The target is an acetyltransferase of the GNAT family, from Actinomycetes. The site spans strands, loops and parts of helices, where a hydrophobic patch of prolines, leucines and a tryptophan lies among charged side chains.

Target sequence: MNGPYEDERTRAGAESDAGTDPGTERGARSRLEVCPPLGDAALNTLFAAAWPGHEPTDFGARLRHSLLWVAAFRGEELTGFVNVVGDGGVHAFVLDTTVHPSARRRGLGVRLVRRAADEARRAGARWLHVDYEPHLTGFYERCGFAPTAAGLRRLG

The binder is a 120-residue nanobody, starting as: EVQLVESGGGLVQAGGSLRLSCAASGFTVSNYPMYWYRQAPGKEREWVAAILPRGVTGYADSVKGRFTISRDNSKNTVYLQMNSLKPEDTAVYYCNVELRLLGRPYGNYWGQGTQVTVSS

Predicted complex (target, then binder):
């Protein structure tokens, strides 16, 4: 059951499957915001928690180039993030789908990516692209992506 | 020199409208995410709205559907149209940008703020 999908995946019915603690964990749901201000400290904290080997990154420089981003918060804590880039044409690209380990398995990743897709469409995109490790196929299919051939070339 | 100057605040009755302006100099507003924040007495400053270089906008839940952020690139100015104002909207409103300009300090720049007071 807990195969390669757990990092990005939210299971339908996770509450019935989780053997859950009653209380604050079940009542605390992240809210989504479109393009809220995000500081480097908050983003680096989130990425360090979610990605082994994360190196401190200048996210402010990167977000200047974004078409949009969506963030998830529990109170003031950043619990999720997704970035979308594009050139103003009909194609846009999802980057950096990230969910804090404490907020996984509650559908947050799918909510983030679906909201990003809606906002990209409103911004004029007609095609949304993502590249991902094969174990994430189910997650991105639930987000509405169909598999297609792609290429990846290392430049350095 | 980087400068943000807010204007357009005032006293208005609940249900009314105001338009705030943020005139910017020393950088091009369409090249950076631009934000409105507000700070009510005794409260922490909170984010209100954003406009990104390509025109995507975002809003805090408390103002969605009532406030609209926009900009006029020819005037290097960002606006906040505030409709259906409530007493809870009473605050000093600030314009904000985070800059990385050659020869300028990296960091957040703020205007002086403009007071909005909504009477019930």
């Amino acid at each position: 059951m807990n195969g390669p999908y757990e990092d990005e995946r939210t299971r339908a019915g996770a509450e019935s499957d989780a053997g859950t603690d009653p209380g604050t964990e079940r009542g605390a749901r992240s809210r989504l915001e479109v393009c809220p201000p995000l500081g480097d400290a908050a983003l680096n904290t989130l990425f360090a928690a979610a990605w082994p080997g994360h190196e401190p990154t200048d996210f402010g420089a990167r977000l200047r180039h974004s078409l949009l981003w969506v963030a998830a918060f529990r109170g003031e804590e950043l619990t999720g993030f997704v970035n979308v880039v594009g050139d103003g044409g009909v194609h846009a690209f999802v980057l950096d789908t990230t969910v804090h380990p404490s907020a996984r398995r509650r559908g947050l990743g799918v909510r983030l990516v679906r909201r990003a897709a809606d906002e990209a469409r409103r911004a004029g995109a007609r095609w949304l692209h993502v590249d991902y490790e094969p174990h994430l196929t189910g997650f991105y299919e639930r987000c509405g992506f169909a598999p297609t051939a792609a290429g990846l070339r290392r430049l350095g | 020199e980087v400068q943000l100057v807010e204007s357009g605040g005032g006293l208005v009755q609940a249900g009314g409208s105001l338009r705030l302006s943020c005139a910017a100099s020393g950088f091009t507003v369409s090249n950076y995410p631009m934000y409105w924040y507000r700070q009510a007495p005794g409260k922490e400053r909170e984010w209100v709205a954003a406009i990104l270089p390509r025109g995507v906008t975002g809003y805090a839940d408390s103002v969605k559907g009532r406030f609209t952020i926009s900009r006029d690139n020819s005037k290097n100015t960002v606006y906040l149209q505030m409709n259906s104002l409530k007493p809870e909207d009473t605050a000093v409103y600030y314009c904000n940008v985070e800059l990385r300009l050659l020869g300028r300090p990296y960091g957040n720049y703020w205007g002086q703020g403009t007071q909005v007071t909504v009477s019930s």

Every structure and binding outcome here comes from computation rather than experiment. Numbering runs sequentially along each chain, not by an antibody scheme. All mutations are in the nanobody, and each variant is built on and compared with the best design so far, the incumbent.

How does Y32A+R100Y affect recognition of the target?

Prediction: Recognition looks essentially the same, and the incumbent stays. In CDR1, A32 gives up the tyrosine's contact with target R64. In CDR3, Y100 loses the salt bridges to target D40 and D58, but still meets G60 and picks up R64, which may compensate. Binder P33 and V56 also lose touch with target W69 and L67, respectively.

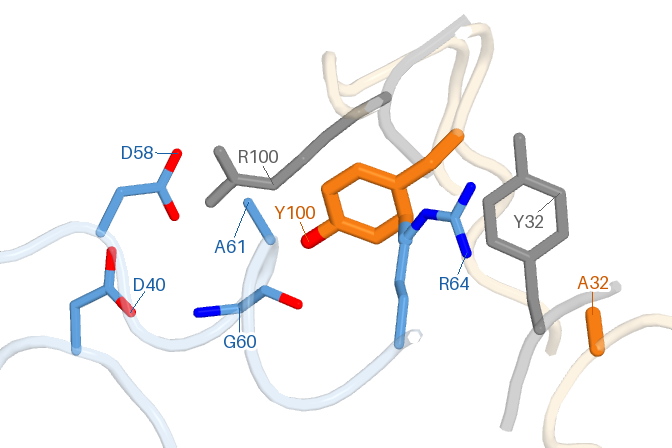
R100Y and Y32A, with old side chains gray and new ones orange, beside target D40, D58, G60 and R64 in blue. These views use one predicted model apiece and draw its polar contacts as dashes; the text follows the consensus of the predictions, so the two can differ.

Suppose Y35I is introduced. Does binding drop?

Prediction: Yes, it is expected to drop sharply. Y35 in CDR1 rests against target P37, and with isoleucine the nanobody has no reliable placement. Aromatic rings stack well on proline, which a shorter, branched side chain probably cannot mimic.

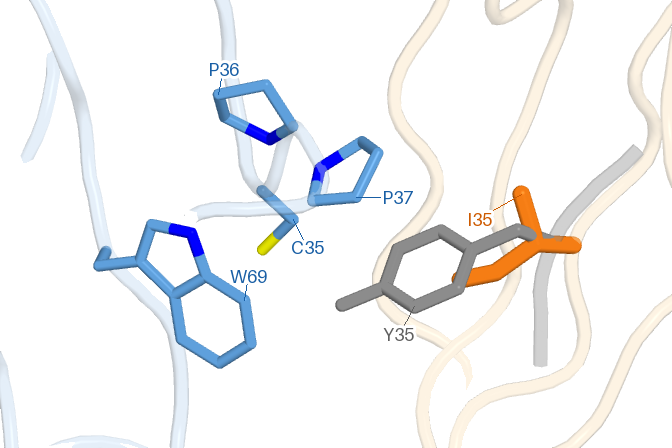
Y35I near target C35, P36, P37 and W69.

Is Y32R+R100N enhancing, neutral or detrimental for affinity?

Prediction: Strongly detrimental, with no convincing complex modelled. Asparagine cannot keep the salt bridges to target D40 and D58, while R32 would bring positive charge toward target R64. Either could contribute.

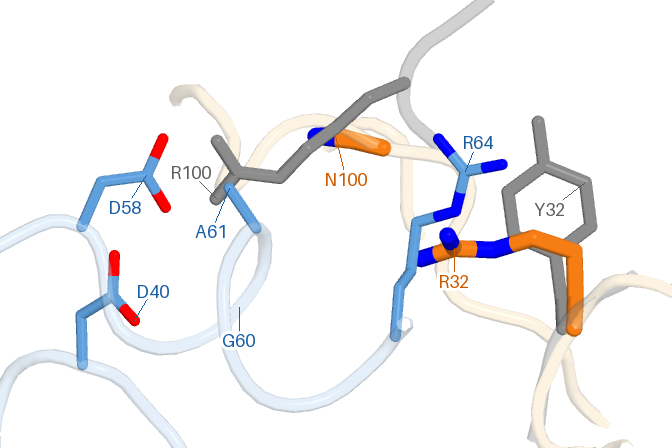
R100N and Y32R laid onto the earlier design's pose, with target D40, D58 and R64.

What does R100M do to binding?

Prediction: It severely impairs computed binding and leaves the pose uncertain. Methionine is long but cannot pair with target D40 or D58. Charge may not be the whole story, since tyrosine is tolerated here alongside Y32A, perhaps through its substitute packing.

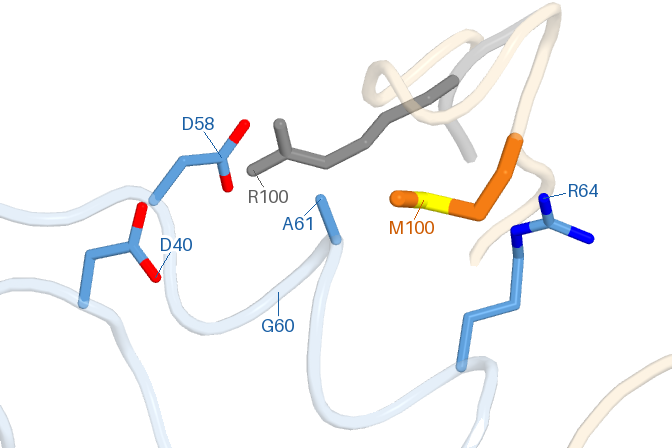
R100M beside target D40, D58 and G60.

How well does the nanobody recognise the target with Y35L+R54S?

Prediction: Recognition suffers badly, and no dependable pose emerges. Leucine removes the ring that meets target P37. In CDR2, serine replaces an arginine that lies against target L67 and D87 and hydrogen-bonds to the G86 backbone. The two effects cannot be separated.

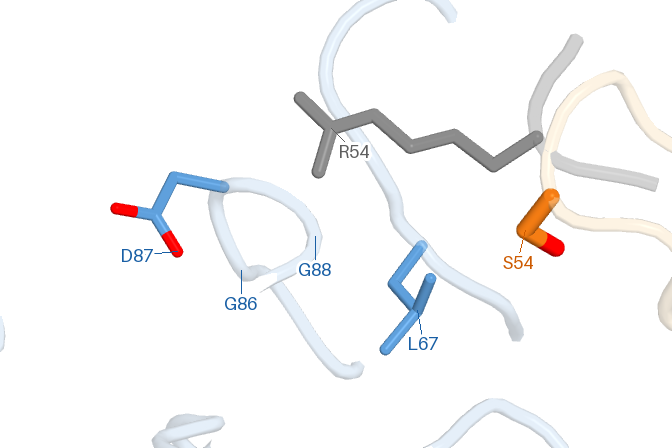
R54S with target L67, G86 and D87.

If R54L is introduced, is binding expected to fall?

Prediction: No, it is predicted to rise greatly, and this variant becomes the incumbent. L54 keeps the contacts with target L67 and D87 but loses the hydrogen bond to G86, while framework W47 gains contact with target C35. Leucine plausibly suits the hydrophobic L67 better than a charged, flexible arginine does.

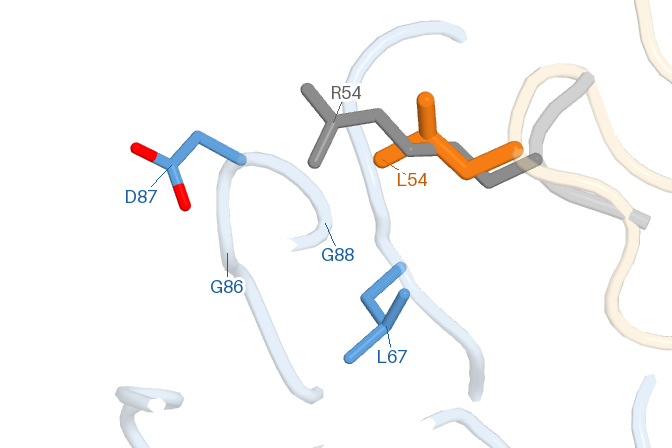
R54L with target L67, G86 and D87.

How should Y32A+L52Y+G58A+R100S be classified?

Prediction: Strongly detrimental, without a trustworthy pose. The variant removes both the ring against target R64 and the salt bridges to D40 and D58. It also enlarges two CDR2 residues, L52 against target C35 and W69 and G58 close to target V34, so crowding may add to the damage.

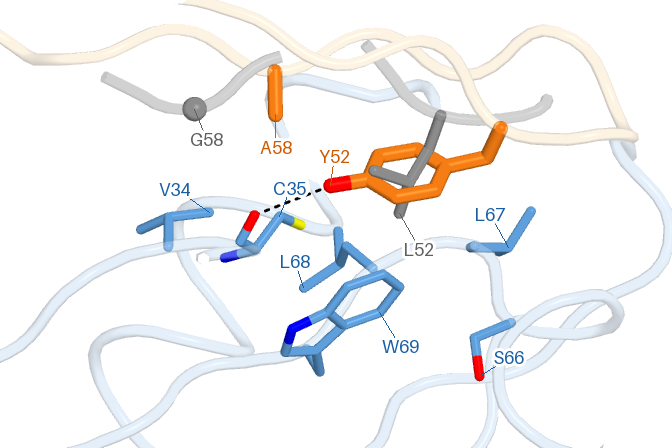
L52Y and G58A near target V34, C35, L67 and W69.

What happens to binding with Y35F+R100K?

Prediction: Modelled binding is much weaker, although both swaps are conservative. F35 still meets target P37, and K100 pairs with target D58 but no longer with D40, also losing contact with G60 and A61. The shorter lysine, the missing tyrosine hydroxyl or both may be responsible.

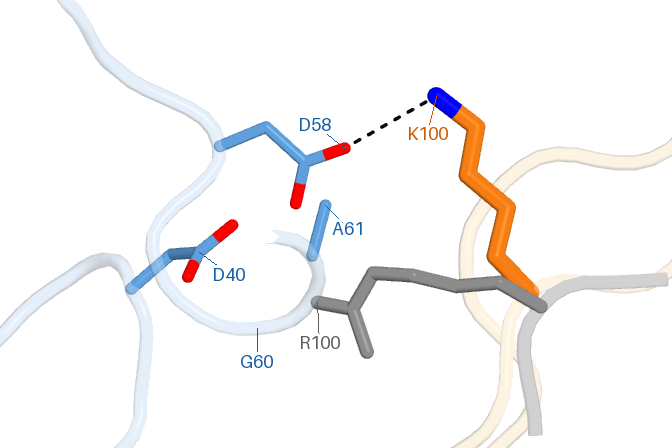
R100K beside target D40, D58, G60 and A61.

What is the effect of Y32R alone on recognition?

Prediction: Recognition suffers. A ring resting on target R64 becomes a positive charge next to it, making repulsion the likely cause. Binder W47 also loses its contact with target C35.

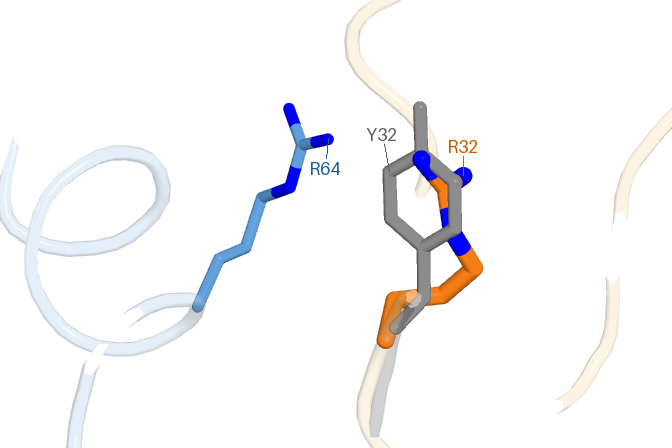
Y32R next to target R64.

Assume L102P+Y106R is introduced. Does binding weaken?

Prediction: No, it is predicted to strengthen, and both CDR3 mutations join the incumbent. Neither original residue holds a stable target contact. P102 still has none, but R106 forms a salt bridge with target D58, while binder R100 loses touch with target A61. The new bridge is an appealing explanation, though proline could also help by stiffening the loop.

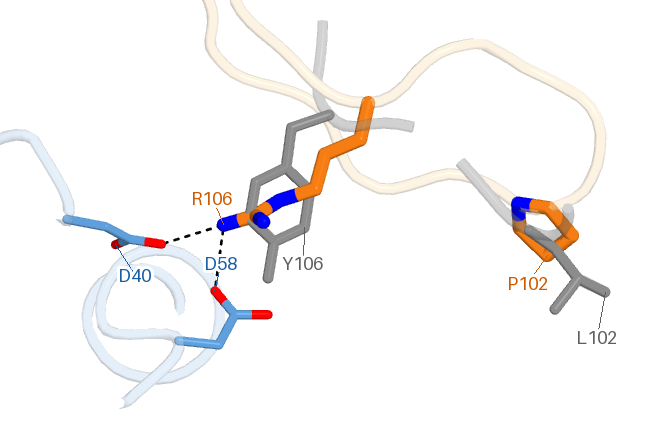
Y106R and L102P with target D40 and D58.

Does A50M+Y59M count as enhancing, neutral or detrimental?

Prediction: Strongly detrimental, and the nanobody shifts. In CDR2, A50 sits against target C35, whereas M50 meets target R122 and A123. Position 59 goes from grazing target V34 to grazing R122. Binder L52 gains target L68, but binder P33 loses target R64 and W69, and framework Y37 loses target P37. Methionine may be too large for the space at position 50.

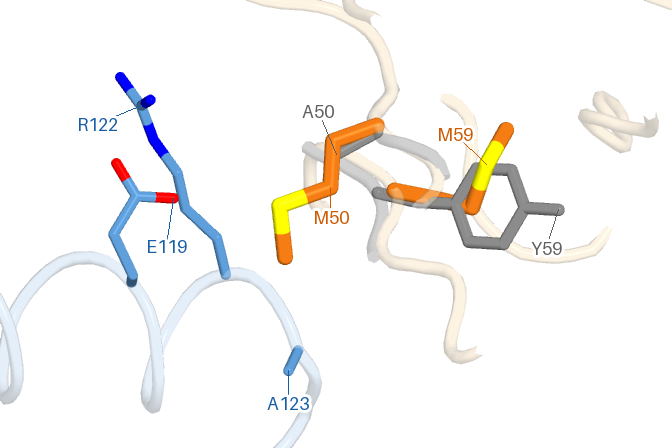
A50M and Y59M near target E119, R122 and A123, with the old binder laid onto the new pose.

What does Y32I+A50L+L54K+V56I do to binding?

Prediction: It greatly impairs modelled binding and gives a different pose. I32 loses target R64, and L50 trades target C35 for R122. K54 leaves target L67 and D87 to hydrogen-bond with the backbone of L63, R64 and S66, while I56 keeps target L67 but not L68. A larger residue at position 50 again accompanies displacement, though it is not tested alone.

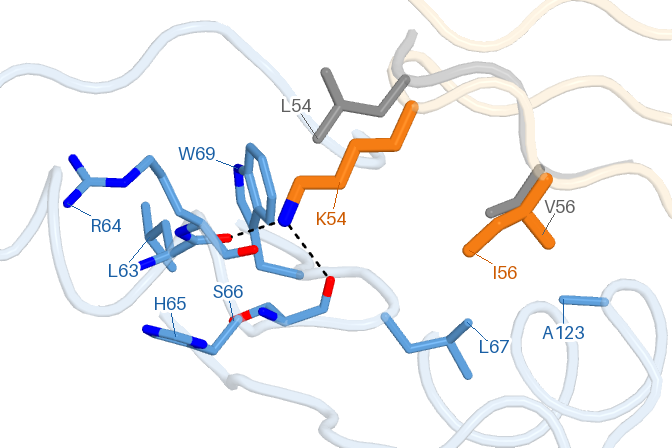
L54K and V56I near target L63, R64, S66 and L67, with the old binder laid onto the new pose.

How does recognition respond to N31E+Y32E+L52T+R100K?

Prediction: Recognition improves, and all four mutations are carried forward. E32 keeps the contact with target R64 and adds a salt bridge, while E31 only brushes that arginine, as N31 does. T52 retains target C35 and W69 and adds a hydrogen bond to the L67 backbone. These new polar contacts may explain the gain, although no mutation is isolated.

K100 loses the bridge to target D58 and has no lasting contact. That may be affordable because binder R106 holds D58 and now also lies against target G60. Binder W47 loses target C35.

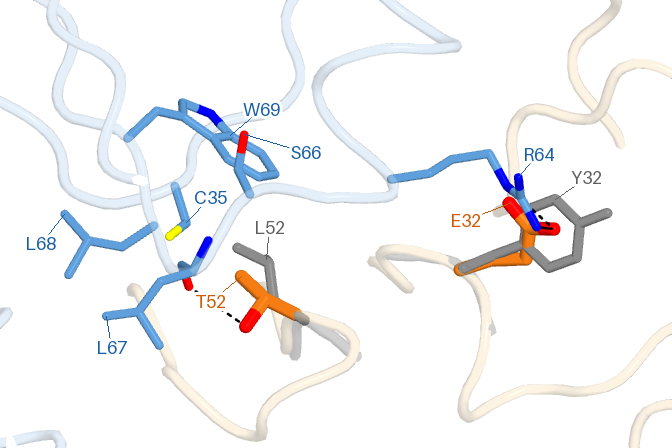
L52T and Y32E with target C35, R64, L67 and W69.

With P33G+Y35R+G58D+Y59N, is binding predicted to drop?

Prediction: Yes, steeply, and no credible pose is found. CDR1 loses the proline against target R64 and W69 and the aromatic ring against P37. These losses probably matter, but the changes at binder positions 58 and 59, which only skim target V34 in the incumbent, cannot be ruled out.

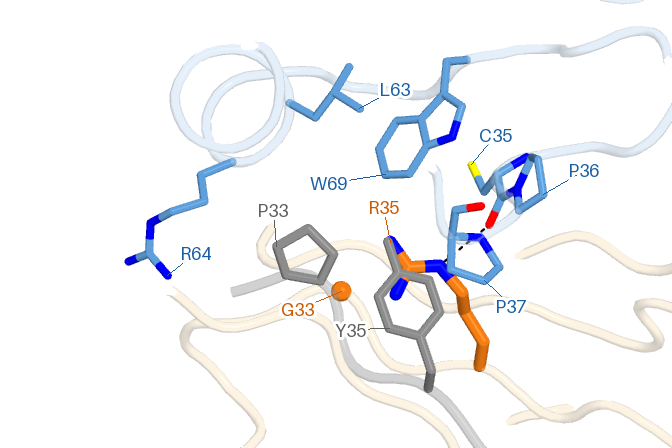
Y35R and P33G near target P37, R64 and W69.

On the present incumbent, is Y35I enhancing, neutral or detrimental?

Prediction: Strongly detrimental again. This time I35 does touch target P37. Binder A50 loses target C35, while binder W47 gains a hydrogen bond to target E33 and binder R106 reaches target A61. These contacts do not explain so large a loss, but the repeat suggests that tyrosine's shape matters.

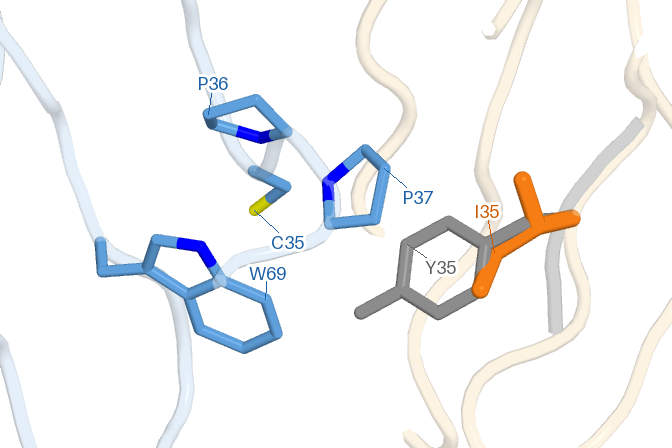
Y35I beside target C35, P36, P37 and W69.

What does T57R do to binding?

Prediction: It leaves computed binding about level, so the mutation is not kept. Either residue at this CDR2 position only grazes target V34, and arginine finds no new partner.

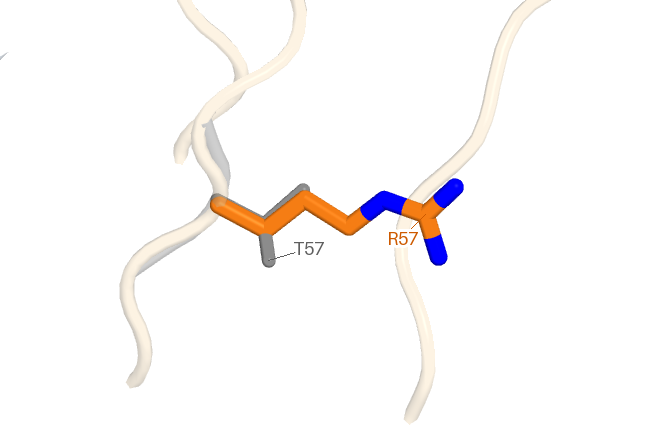
T57R, with no target residue close enough to be drawn.

The best design overall carries N31E+Y32E+L52T+R54L+R100K+L102P+Y106R. It has a confidently modelled interface and is predicted to bind far better than the starting nanobody.

Final sequence: EVQLVESGGGLVQAGGSLRLSCAASGFTVSEEPMYWYRQAPGKEREWVAAITPLGVTGYADSVKGRFTISRDNSKNTVYLQMNSLKPEDTAVYYCNVELKLPGRPRGNYWGQGTQVTVSS

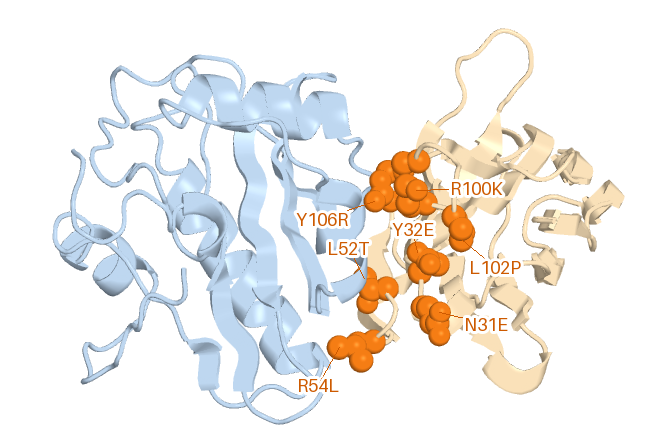
The final complex, with the target pale blue, the binder pale orange and side chains that differ from the start as orange spheres.

The predictions favor a binder that fits the hydrophobic patch closely. That means Y35, Y37 and W47 around target P37, P33 against target W69, and V56 against target L67 and L68. Leucine at position 54, beside target L67, is the one gain traced to a single mutation. Next to target C35, the preferred design has a small A50 and a T52 that also hydrogen-bonds to the target backbone.

Around the patch, the predictions favor complementary charges: E32 for target R64, and an arginine for target D58, finally supplied by R106. The evidence for E32, T52 and R106 comes from combined mutations. The changes to avoid are replacing Y35, putting positive charge at position 32, removing R100 without a compensating contact and, probably, adding bulk at position 50.